The target is the CRISPR-associated protein Cse2 from Pasteurellaceae, and the sequence used here may cover just one domain of it. The binder is a helical minibinder of 83 residues.

Target sequence: MQNADSTKVKTDGFIQYIIQNCAKDKGFAALVKRADNPNTEYYSWEILARFIDLTDDYKRLPYAYIAAAIADGKIQQNGTQSIGRILAKCYDGTNGAGNQEEQAKLRLRRLLACQNSVEASNVLRGLLSLIRAKNLADQLDYAELLKNLIYFNDSVKARWATAFYRSEVGNE

Starting binder: HSPAEARRIIAEFERLKKQADEAAKVFFAARKRYDESEEGDDENAEEDEKADEKAYRDWVRALNRAYQGPVYEQYLEVQAELQ

Structure prediction before any mutation:
Amino acid sequence: MQNADSTKVKTDGFIQYIIQNCAKDKGFAALVKRADNPNTEYYSWEILARFIDLTDDYKRLPYAYIAAAIADGKIQQNGTQSIGRILAKCYDGTNGAGNQEEQAKLRLRRLLACQNSVEASNVLRGLLSLIRAKNLADQLDYAELLKNLIYFNDSVKARWATAFYRSEVGNE
Amino acid sequence: HSPAEARRIIAEFERLKKQADEAAKVFFAARKRYDESEEGDDENAEEDEKADEKAYRDWVRALNRAYQGPVYEQYLEVQAELQ
């Protein structure tokens, strides 16, 4: 039986493996970039199979979508910020544009409304795209995000919501 | 691991990997046939879809045998010892 400590070691190792190999190997990165599209995911299967059972959608989709985001963002190292904190930052630099703040808030709410990791992973693609568009992708803690998607529960959601609504000034 | 034990572990992993590589070839061929049958409205499209689905499952199963079993863990240990 797998426990939380075993999963943490596995997810941390996966994130480092993806970051290092995407940086070293353009072909590897090209395969991994295909992992967030159902029509092309199978190009990444040999890479994913090293870490997860491909028949377990509740693990496969989080691994696939996060790996694709790392490859797309050309991430050089795992960041330190939760996705809730990063989404809050997405609107701090919007010059007070209410439409962008409302967009970030709606996207977070969709994520918090998910009942399982498959639903959360599908919503996550749009969130990761927003984070990249705001030039915040390098700050994200991908390892923590992957672990939280694997053990997706109300405690995870509460932590993300708390981080989203926490004052930036108080965090410094 | 002894040299003889290491050679056995490497050989067994390579056998499983080869089976996964062969299953991948079958899948890509089946996907191409199915895509061509769908594009051409071929009466064989249903049969090609079934072959694609079987090849899909066979490839997934072969990958899991190669990478999700104890042989792959042993293979990684042997490779680390060679470093």

The site on the target combines the helical residues Y42, Y43, W45, E46, A49, R50 and F51 with the loop residues N39, I52, D53, L54 and T55. It offers aromatic surfaces, charged side chains and exposed backbone. Every structure here is computed, and every gain, loss or lack of change is an estimate rather than a measurement. Each step makes one or more swaps in the template, the best design so far, and is compared with it.

What does N64Y do in the binder's second helix? Predicted binding stays about the same, and the starting design remains the template. Binder N64 lies against target D53 and hydrogen-bonds both to it and to the backbone of L54. Tyrosine keeps the packing but loses the hydrogen bonds. Elsewhere, binder L63 gains contact with target A49, while binder Q68 stops packing against D53. The bonds made by N64 seem to be replaceable, perhaps because other contacts compensate.

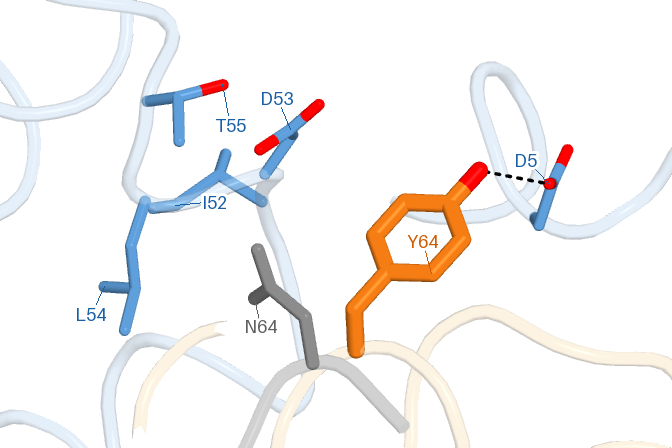
N64Y near target I52, D53, L54 and T55, with the old side chain in gray, the new one in orange and target residues in blue. The close-ups each come from a single predicted structure, whose polar contacts are dashed; the text goes by what most predictions agree on, which may be fewer bonds.

What happens with A24G+Y72F? The binder is predicted to bind more tightly, and this pair of swaps enters the template. Position 24, in the first helix, has no steady contact with the target as either alanine or glycine. In the third helix, Y72 only grazes target R50, whereas F72 rests against it. An aromatic ring can suit the long side chain of arginine, but the swaps come together, so neither can be given the credit alone.

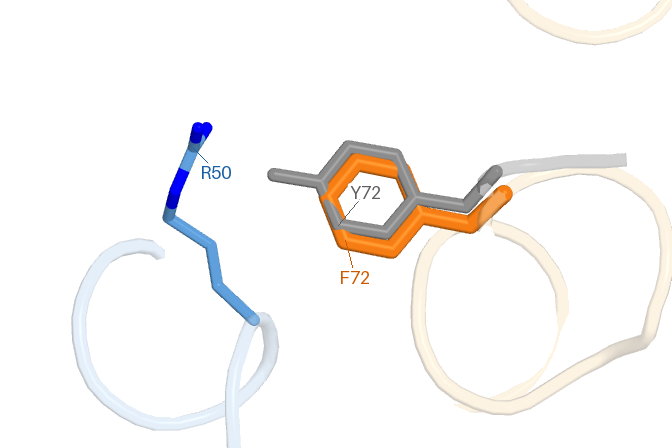
Y72F beside target R50.

How does N64D fare? Predicted affinity falls sharply, and the template is kept. The variant has no reliable modelled pose, so its contacts cannot be read. Aspartate is nearly the same shape as asparagine, but it cannot donate hydrogen bonds as the amide does, and it would put a negative charge beside target D53. Since tyrosine loses the same bonds at no clear cost, charge repulsion is the likelier explanation.

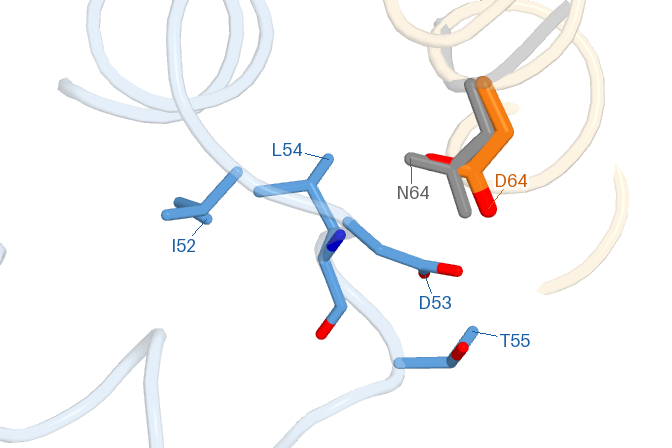
N64D, overlaid on the template's pose, near target I52, D53, L54 and T55.

What about V60I+L63Q, both in the second helix? The modelled interaction gets much weaker, so neither swap is kept. In the template, binder V60 touches target W45, and L63 nestles against W45, E46 and L54. The variant cannot be placed on the target with confidence. Glutamine would bring a polar amide into a largely hydrophobic patch, and isoleucine might crowd the tryptophan, but this step cannot separate the two effects.

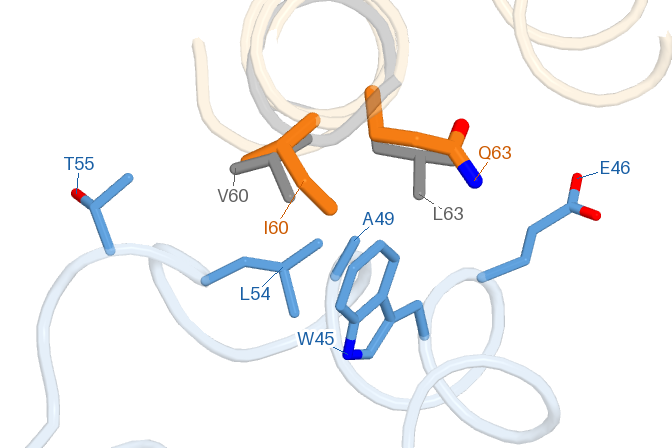
V60I+L63Q, overlaid on the template's pose, with target W45, E46, A49, L54 and T55.

Where does D21E+L63G lead? Predicted binding is far weaker, and the template stands. Binder D21, in the first helix, sits close to the like charge of target E46, and glutamate keeps that charge on a longer arm. Glycine at 63 removes the side chain that covers target W45 and L54, and it also tends to destabilize helices. Either swap could contribute, and with no dependable pose these explanations remain tentative.

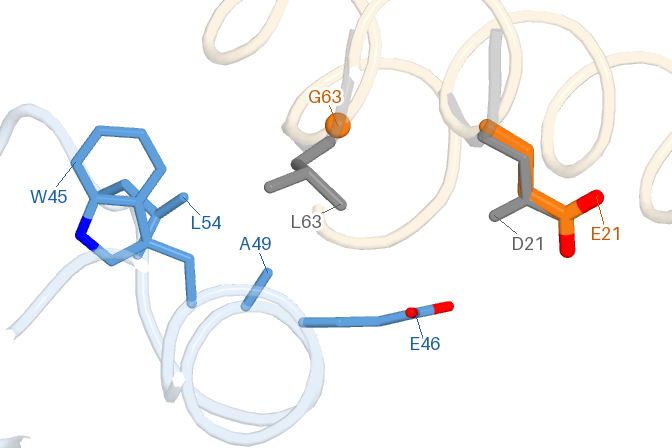
D21E+L63G, overlaid on the template's pose, with target W45, E46, A49 and L54.

And L63E on its own? Predicted affinity drops steeply, and the swap is discarded. Again no trustworthy pose emerges, but here position 63 alone is responsible. Glutamate would set a negative charge against the hydrophobic W45 and L54 of the target, right next to the acidic E46. All the variants tried at 63 give up leucine's nonpolar bulk, which suggests that this patch needs a hydrophobic partner.

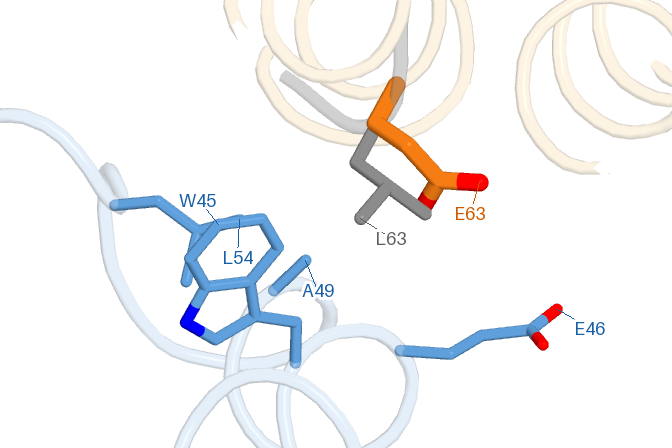
L63E, overlaid on the template's pose, among target W45, E46, A49 and L54.

What comes of W59Y in the second helix? The modelled interaction gets stronger, and Y59 joins the template. Binder W59 touches both Y42 and W45 of the target. The smaller tyrosine keeps only W45, while binder R31, from the first helix, now lies against Y42. The smaller ring may leave room for the neighboring side chains to settle around the target's aromatics.

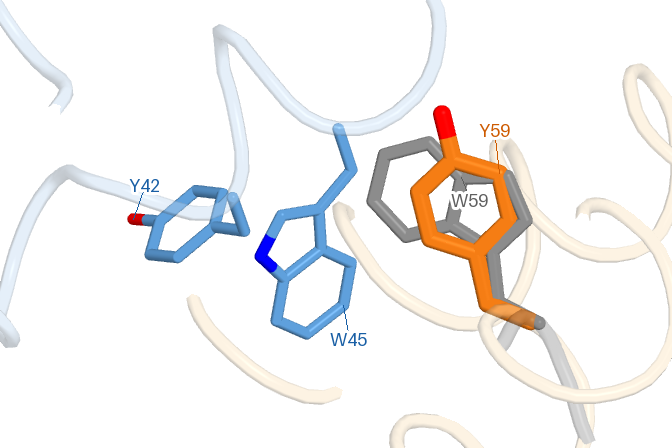
W59Y beside target Y42 and W45.

Does A51V make a difference? Predicted affinity is essentially unchanged, and the template keeps its alanine. Binder position 51 is in the second helix but makes no lasting contact with the target in either form, so the extra hydrophobic bulk has nothing on Cse2 to cover.

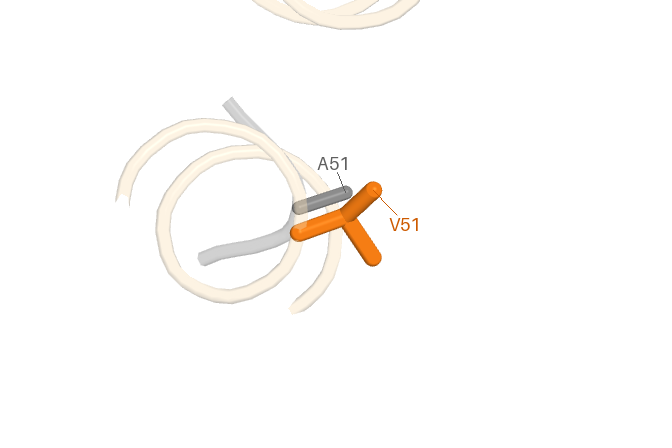
A51V, with no target residue close enough to be drawn.

What is the effect of Y56A? Predicted binding is stronger, and the swap is carried forward. Binder Y56, in the second helix, leans on target W45, and alanine still reaches that residue with just a methyl group. Binder F27, already against target Y42, now touches W45 as well. A plausible reading is that removing the bulky ring lets W45 fit more snugly between the binder's first two helices.

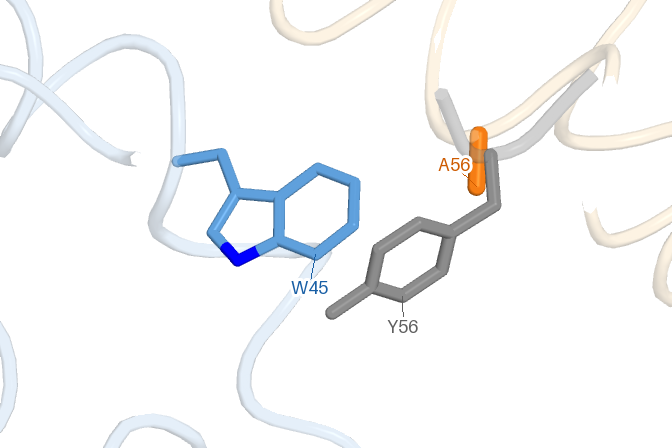
Y56A beside target W45.

How does the binder respond to E38A? The modelled interaction holds about level, and the template is left as it is. Neither glutamate nor alanine at this first-helix position makes steady contact with the target. Removing a negative charge here appears to matter little.

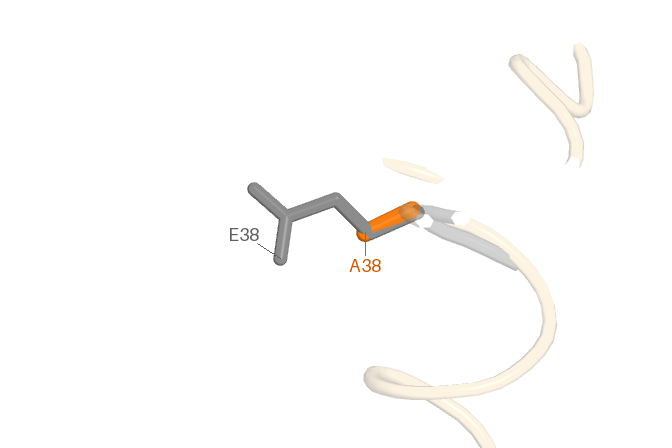
E38A, with no target residue near enough to be shown.

What does K17H bring to the first helix? The binder is predicted to bind more weakly, so lysine stays. Binder K17 forms a salt bridge with target E46, and histidine replaces it with a hydrogen bond. Histidine is shorter and mostly uncharged at neutral pH, so the loss probably reflects the missing charge attraction. That attraction may be especially useful with the binder's acidic D21 also close to E46.

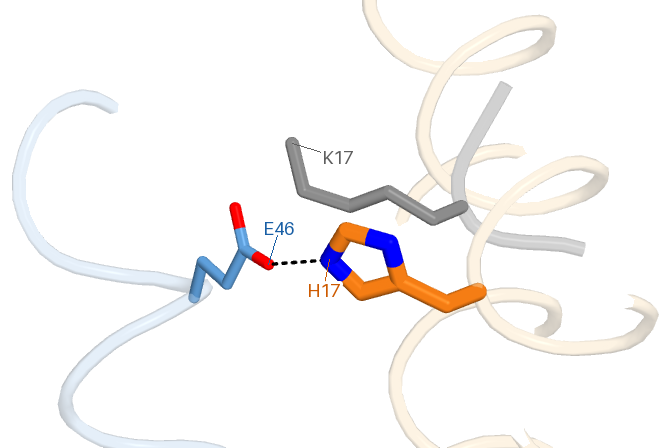
K17H beside target E46.

What if F72Y returns the third helix to its original residue? Predicted binding is about the same, and F72 remains in the template. Both rings now lie against target R50, so the hydroxyl seems to matter little in this design. This also cautions against attributing the earlier gain from A24G+Y72F to phenylalanine alone.

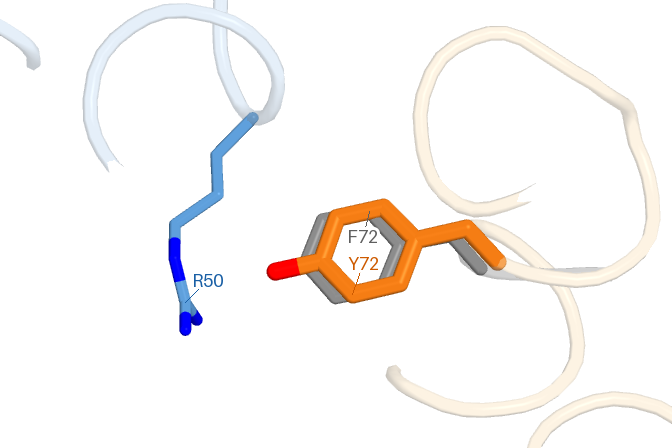
F72Y beside target R50.

How does Q68M turn out in the second helix? Predicted affinity falls, and the swap is dropped. In the template, binder Q68 hydrogen-bonds to the backbone of target A49 and D53 while resting against I52 and D53. Methionine keeps that packing and adds F51, but it loses the hydrogen bonds. The extra nonpolar contact apparently does not make up for leaving those backbone groups without their partner.

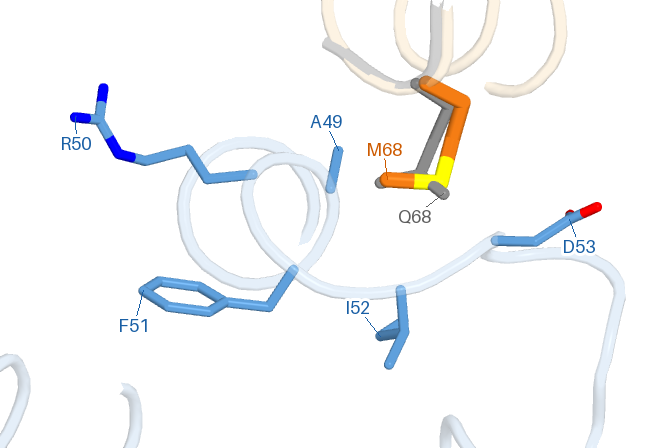
Q68M near target A49, R50, F51, I52 and D53.

What about Q68H at the same position? The modelled interaction gets weaker, and the template keeps glutamine. Histidine still touches target I52 and D53, but it makes neither backbone hydrogen bond. Polarity alone therefore seems insufficient. Glutamine's flexible reach and amide group probably fit this stretch of backbone in a way that neither methionine nor a rigid ring can.

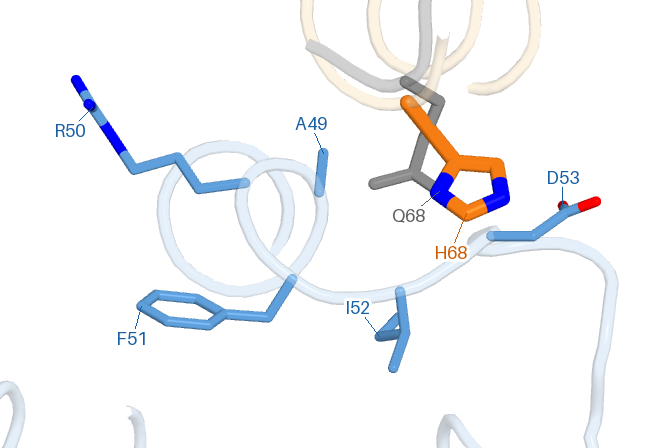
Q68H near target A49, R50, F51, I52 and D53.

Does R65N change anything? Predicted affinity shows no clear shift, and the template is unchanged. Although binder position 65 directly follows N64 in the second helix, neither arginine nor asparagine there engages the target steadily. The positive charge appears dispensable.

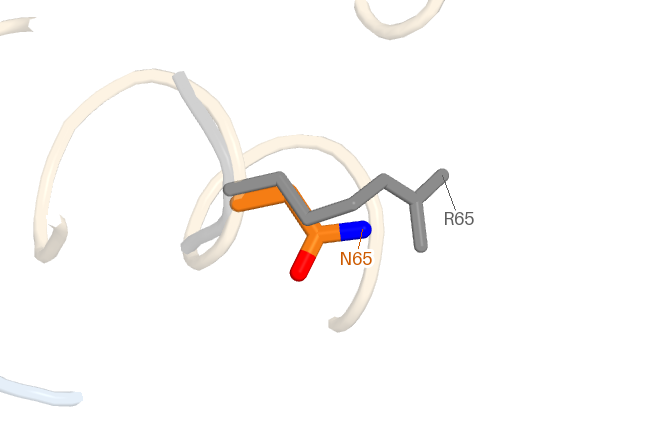
R65N, with no target residue close enough to appear.

The best design overall carries A24G+Y56A+W59Y+Y72F. It is predicted to bind much more tightly than the starting design, and its interface is modelled with confidence.

Final binder: HSPAEARRIIAEFERLKKQADEAGKVFFAARKRYDESEEGDDENAEEDEKADEKAARDYVRALNRAYQGPVFEQYLEVQAELQ

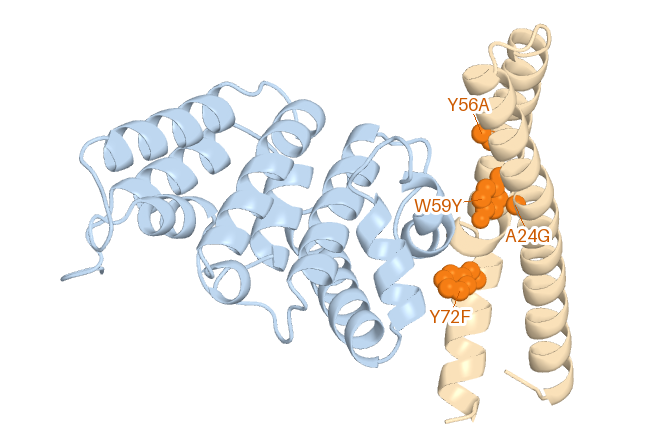
The whole final complex, with the target in pale blue, the binder in pale orange and the side chains that differ from the start as orange spheres.

So what does this target want from a binder? The predictions favor close hydrophobic packing around target W45 and L54, with leucine at binder position 63 and V60 alongside. Nearby they favor less bulk, with alanine at 56 and tyrosine at 59, in an arrangement where binder F27, F28 and R31 cover target Y42. Target E46 is best matched by the positive K17 and also hydrogen-bonds to binder Y67, though that tyrosine is never varied. Glutamine is preferred at 68 for its bonds to the target's backbone, while asparagine or tyrosine serves at 64, and phenylalanine or tyrosine at 72 against target R50.

The predictions argue against giving up L63, placing an acid at 63 or 64 next to the target's E46 and D53, or trading away the salt bridge of K17 or the hydrogen bonds of Q68. The swaps tried at binder positions 38, 51 and 65, which lack steady target contact, leave predicted binding about where it was.